Engineer: The surface this nanobody covers is a largely nonpolar patch of helices and neighbouring loops on a YbaB/EbfC family nucleoid-associated protein from Glycomyces.

The target sequence is: MSEDSAEEMRGKAKAIERIAVELRAEAISEGGAVRVVAGAADSIWELDLRLNAFELSGVELGELIVETIKDANRKAGAEMAEQAGQIMGREISPESFDGTPERIEREEEQR

The starting binder is: QVQLQESGGGLVQPGGSLRLSCAASGTKFTYILIGWYRQAPGKERELVASIIIADFAEYAESVEGRFTISRDNVKNTLYLQMNSLKPEDTAMYYCRDKLRNSWGQGTQVTVSS

Predicted starting complex, target first:
Amino acid sequence: MSEDSAEEMRGKAKAIERIAVELRAEAISEGGAVRVVAGAADSIWELDLRLNAFELSGVELGELIVETIKDANRKAGAEMAEQAGQIMGREISPESFDGTPERIEREEEQR
Amino acid sequence: QVQLQESGGGLVQPGGSLRLSCAASGTKFTYILIGWYRQAPGKERELVASIIIADFAEYAESVEGRFTISRDNVKNTLYLQMNSLKPEDTAMYYCRDKLRNSWGQGTQVTVSS
């Protein structure tokens, strides 16, 4: 193990930490009713609701907010993977961040 | 707000092995900058191992080749496999989620004959 390789890895770790702290991604629902700004690690920095959001029922609005948060988090993860891949010198899949690869197997398996 | 709880510490002879676990609750671990730190009596807390991102990890020089950090995203658990333990590894070991600045309460590892 060369000292130069260890120093290079520490430098990459610092760069990734800085990106993770500063990274932001935006998602806007169809119709513009909900806007979310997410950061790395599933953080939520902004949630904006437009007037047309309040034409939805409470249940409908809640579902739209959750969907928009998921979209913002997906964009933030993809952006993090892209930037981290450039720093690490190889492709990083956004899927390596999510520990929930699929939610259901098949309907017949559910029974 | 993530809550972290370590387990797996104990008394072990030099050359032995232990596996530490850190269970996260309240929310999932982040996908970056999660790791293990340790603090021996009279010393400052120091990094032991951290997952920087994906399968890239950083280790303290003193543990390189002997310790392995890993995680199970389904179980929302972070692990530290500690092999070839030495008396100087004796410390309180803490789990940390760096982006959320969250710490566990620690688990004691004592390496003594």

Analyst: Every structure and effect here comes from computational prediction of the interface, not measurement. Numbering runs sequentially along each chain, without an antibody scheme. Each mutant is built on, and compared with, the best design so far, the reference.

Engineer: Binder Leu33, in CDR1, rests against target Glu17. Does L33P confer improved recognition of the target?

Analyst: No, predicted recognition worsens sharply, and no reliable binding arrangement emerges. Proline lacks an amide hydrogen and restricts the backbone, so it may distort the base of the loop.

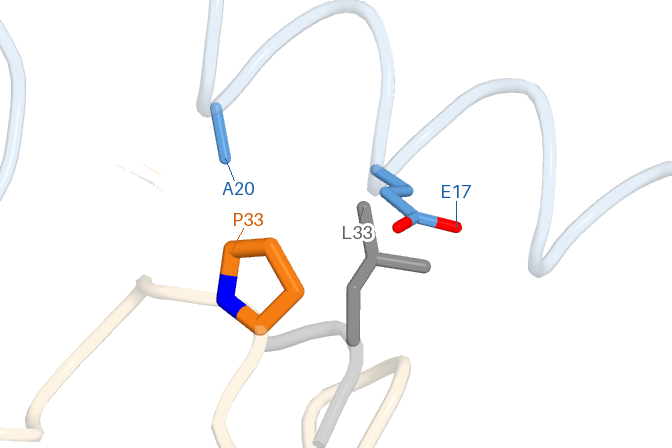
L33P beside target Glu17 and Ala20, with the old side chain gray, the new one orange and target residues blue. Only one of the repeated predictions is pictured each time, with dashes for its possible hydrogen bonds; the text follows the consensus of the predictions, so the two can differ.

Engineer: Binder Glu58, in CDR2, only grazes target Arg10 and Ala13. Would binding be better or worse after E58L?

Analyst: Better, by prediction, and this mutant becomes the reference. Leucine lies against target Met9 and Arg10, while binder Phe56 trades target Arg90 and Ile92 for Met9 and Lys12. A nonpolar side chain probably suits the methionine and the arginine's hydrocarbon stem.

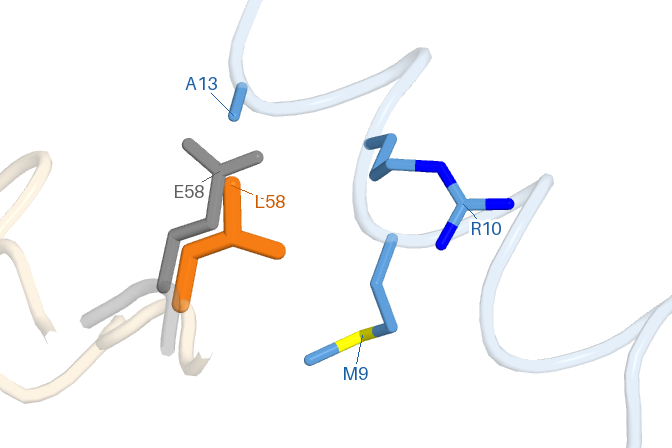
E58L with target Met9, Arg10 and Ala13.

Engineer: Binder Ile52, in CDR2, sits on target Ala13 and Ile16. Should I52V be avoided?

Analyst: Not necessarily; it's predicted to be neutral, so the reference stays. Valine keeps both contacts, suggesting that a slightly smaller nonpolar group suffices.

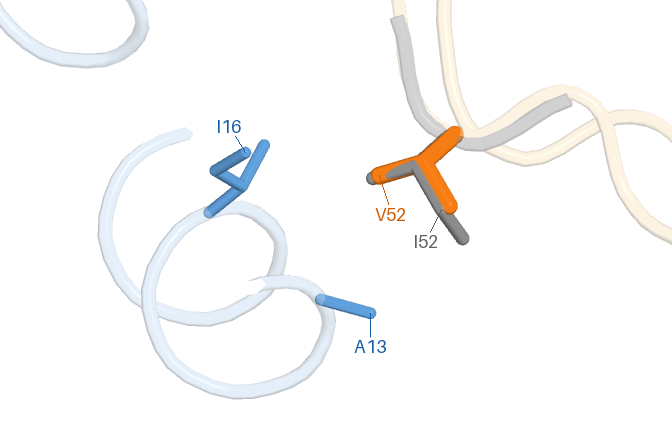
I52V with target Ala13 and Ile16.

Engineer: Binder Lys98, in CDR3, forms a salt bridge with target Glu17. Can K98R be regarded as beneficial for engagement?

Analyst: No, it is computed to be detrimental. Arginine retains both the bridge and the packing, so the contacts don't explain the loss.

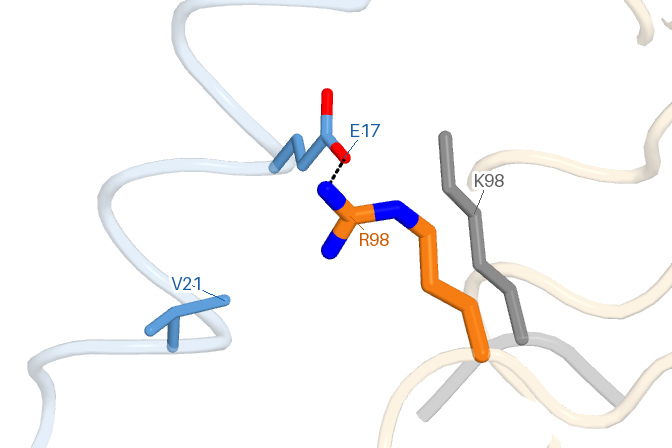
K98R with target Glu17 and Val21.

Engineer: Binder Tyr59, in CDR2, has no consistent target contact. Does Y59D improve recognition?

Analyst: No; modelled recognition is unaffected, and tyrosine stays. Aspartate finds no lasting partner either, which may be why its charge is tolerated.

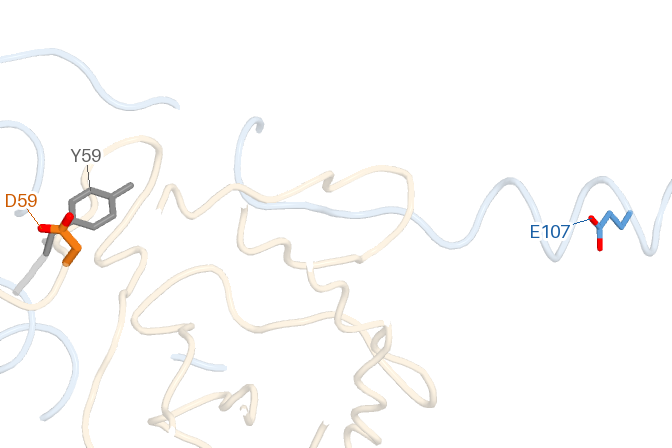
Y59D with target Glu107.

Engineer: Binder Phe56, in CDR2, touches target Met9, Lys12, Ala13, Ile16 and Met88. Would binding be better or worse after F56Y?

Analyst: Worse, the prediction suggests. Tyrosine touches only target Met88 and Arg90. Its hydroxyl may be costly to bury against the first helix, displacing the ring.

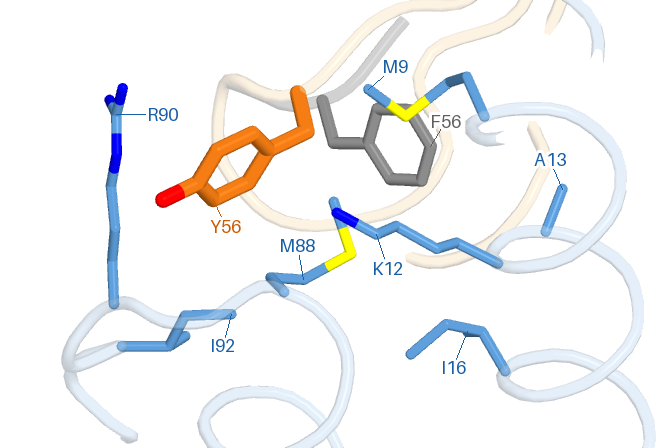
F56Y with target Met9, Lys12, Ala13, Ile16, Met88, Arg90 and Ile92.

Engineer: Binder Thr30, in CDR1, leans on target Ala41. Should T30G be avoided?

Analyst: Not necessarily; expected binding is similar, though the substitution isn't kept. Glycine scarcely reaches target Ala41, but binder Tyr31 gains a hydrogen bond to that residue's backbone, and binder Lys28 pairs with target Asp98. These may offset the small loss.

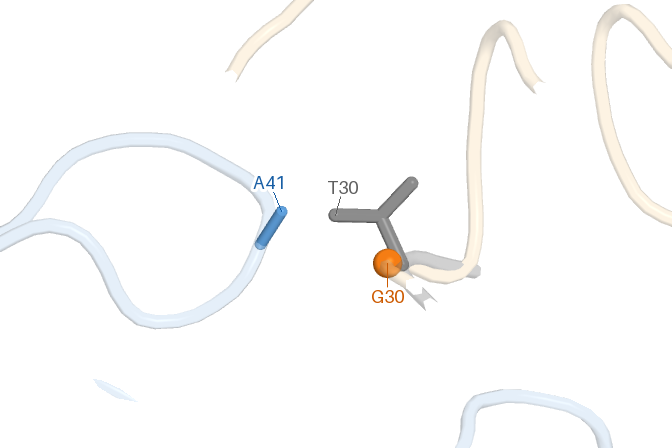
T30G with target Ala41.

Engineer: Binder Ile32, in CDR1, contacts target Ala20 and Met80. Can I32Y be considered beneficial?

Analyst: No, it is predicted to be detrimental. Tyrosine keeps both contacts and adds target Phe97, but binder Tyr31 loses target Met80. The larger ring may crowd its neighbour.

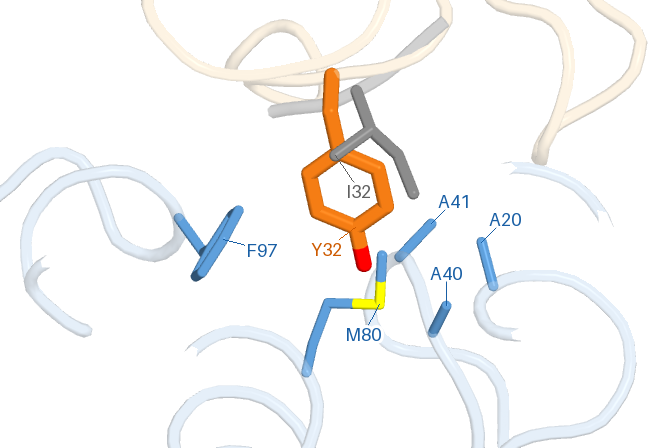
I32Y with target Ala20, Ala40, Ala41, Met80 and Phe97.

Engineer: Back to binder Phe56, spanning the target's first helix and Met88. Does F56V confer improved recognition?

Analyst: No, computed recognition worsens. Valine retains target Met9 and Met88 but loses Lys12, Ala13 and Ile16. Taken with the tyrosine mutant, this suggests the position needs both reach and nonpolar character.

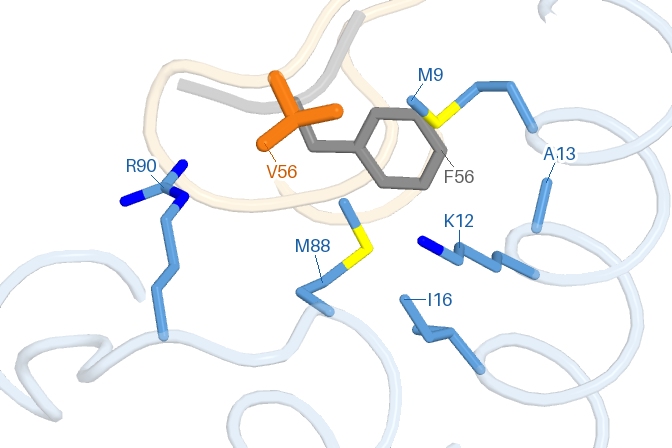
F56V with target Met9, Lys12, Ala13, Ile16, Met88 and Arg90.

Engineer: Binder Lys28, in CDR1, just brushes target Gly99 and Pro101. Would binding be better or worse after K28Q?

Analyst: Neither, it is expected to be similar, and lysine remains. Glutamine makes no persistent contact, so those glancing touches probably contribute little.

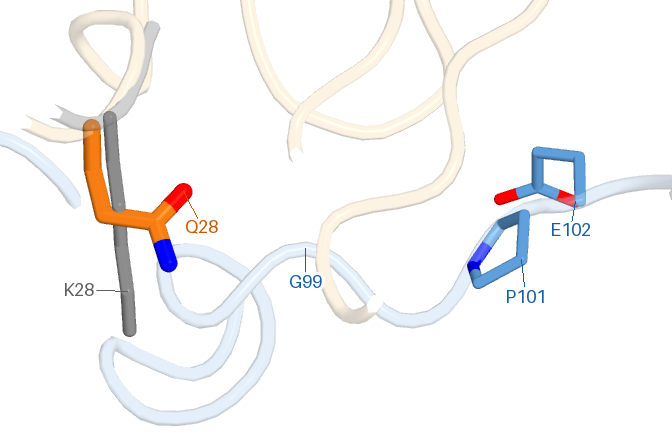
K28Q with target Gly99, Pro101 and Glu102.

Engineer: Binder Ile51, in CDR2, has no stable contact with the target. Should I51L be avoided?

Analyst: Yes, predicted binding drops. Leucine makes none either, yet the binder shifts: its Tyr31 loses target Met80 and Phe97, and its Ile53 loses target Ala84, despite gains elsewhere. Position 51 may support the loops from within the nanobody.

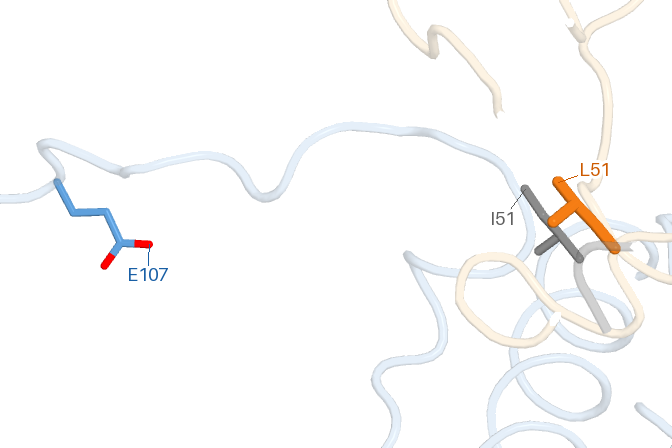
I51L with target Glu107.

Engineer: Returning to binder Thr30, against target Ala41, can T30F be regarded as beneficial for engagement?

Analyst: Yes, it is modelled as beneficial and joins E58L in the reference. Phenylalanine reaches target Ala41, Asp42, Phe97 and Asp98. The binder repositions, giving up some helix contacts, while its Lys28 and Tyr31 gain hydrogen bonds to the target backbone at Asp98 and Phe97, respectively. The ring plausibly anchors CDR1 across both stretches of target.

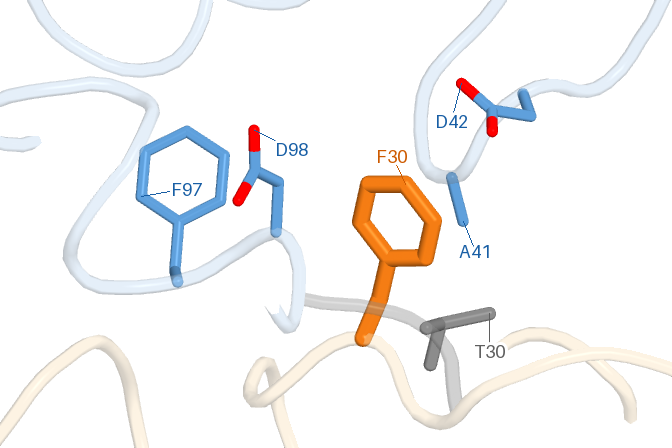
T30F with target Ala41, Asp42, Phe97 and Asp98.

Engineer: Binder Ile53, in CDR2, now meets target Met88 and Phe97. Does I53F improve recognition?

Analyst: No, predicted recognition worsens greatly. Phenylalanine adds target Ala84 and Ile92, but binder Phe30, Tyr31 and Ala54 lose target Asp42, Gly99 and Ser96, respectively. The extra bulk may wedge the surfaces apart.

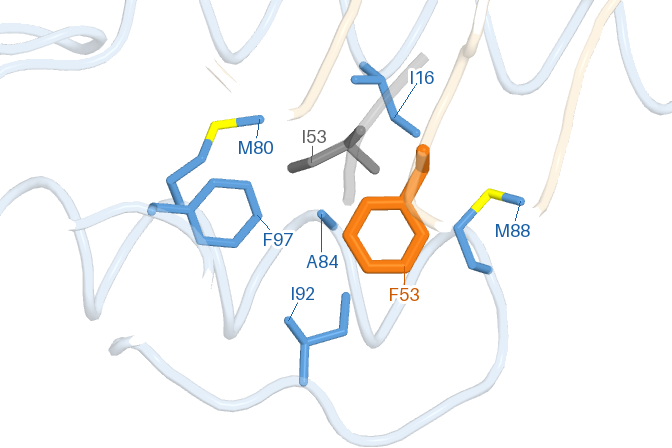
I53F with target Ile16, Met80, Ala84, Met88, Ile92 and Phe97.

Engineer: Binder Ile52 currently touches target Met9, Ala13 and Ile16. Would binding be better or worse after I52T?

Analyst: Far worse, by prediction, with no dependable placement of the binder. Threonine resembles the earlier, tolerated valine in shape, so its hydroxyl facing a nonpolar patch is the likely problem.

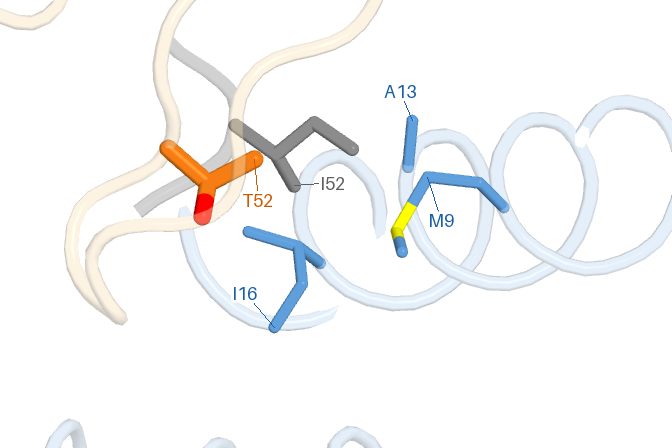
I52T, laid onto the earlier design's pose, with target Met9, Ala13 and Ile16.

Engineer: Binder Leu58 lies against target Met9 and Arg10. Should L58P be avoided?

Analyst: Yes, computed binding drops steeply. Proline only skims target Met9 and Ala13, the binder moves, and its Phe30 loses target Asp42 and Asp98. Lost packing and backbone strain may both contribute.

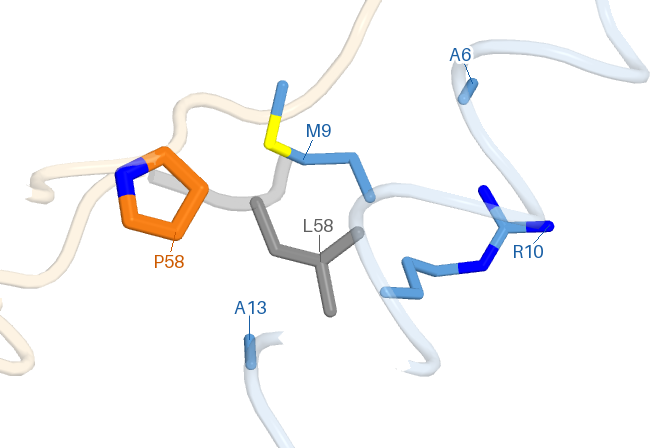
L58P with target Ala6, Met9, Arg10 and Ala13.

Engineer: For that same leucine on target Met9 and Arg10, can L58W be considered beneficial?

Analyst: No, it is predicted to be inconsequential, so leucine stays. Tryptophan keeps target Met9 but not Arg10, and binder Phe56 gains target Ile92. Covering the methionine may be what matters most.

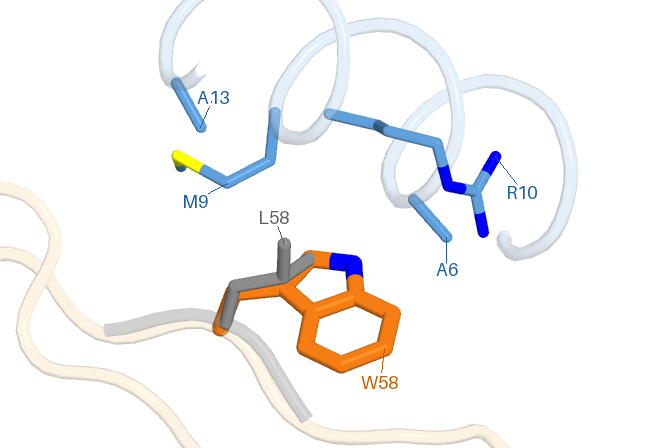
L58W with target Ala6, Met9, Arg10 and Ala13.

Engineer: Which design is best overall?

Analyst: The one carrying E58L and T30F. It is predicted to bind far better than the start, with a confidently modelled interface.

Its sequence is: QVQLQESGGGLVQPGGSLRLSCAASGTKFFYILIGWYRQAPGKERELVASIIIADFALYAESVEGRFTISRDNVKNTLYLQMNSLKPEDTAMYYCRDKLRNSWGQGTQVTVSS

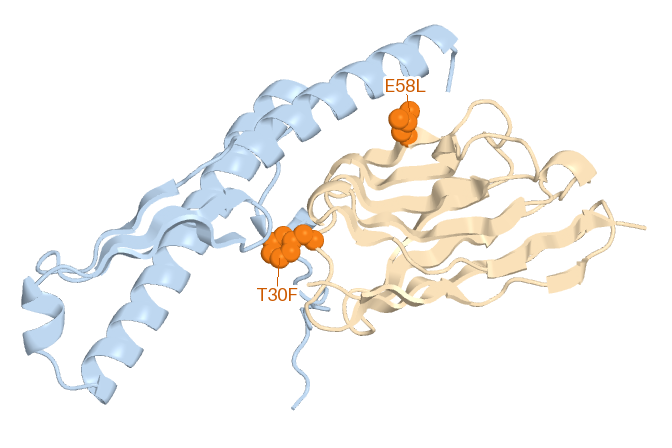
The final complex, with the target pale blue, the binder pale orange and the T30F and E58L side chains as orange spheres.

Engineer: So what does this target want from a binder?

Analyst: The predictions favor well-fitted nonpolar side chains. Against target Met9, Ala13 and Ile16, binder position 52 takes isoleucine or valine, while position 58 covers target Met9 with leucine or tryptophan. Around target Met80, Met88 and Phe97, they favor binder Ile32, Ile53 and Phe56. Binder Phe30 spans target Ala41 and Phe97, beside the backbone hydrogen bond from binder Tyr31. Binder Leu33 and Lys98 meet target Glu17, and binder Asp55, never varied, pairs with target Arg90. Binder positions 28 and 59 tolerate the substitutions tried.

On the binder, the predictions disfavor proline at 33 or 58, a hydroxyl at 52 or 56, a small side chain at 56 and aromatic bulk at 32 or 53. Even the conservative K98R and I51L lower expected binding, so those positions are best kept as lysine and isoleucine.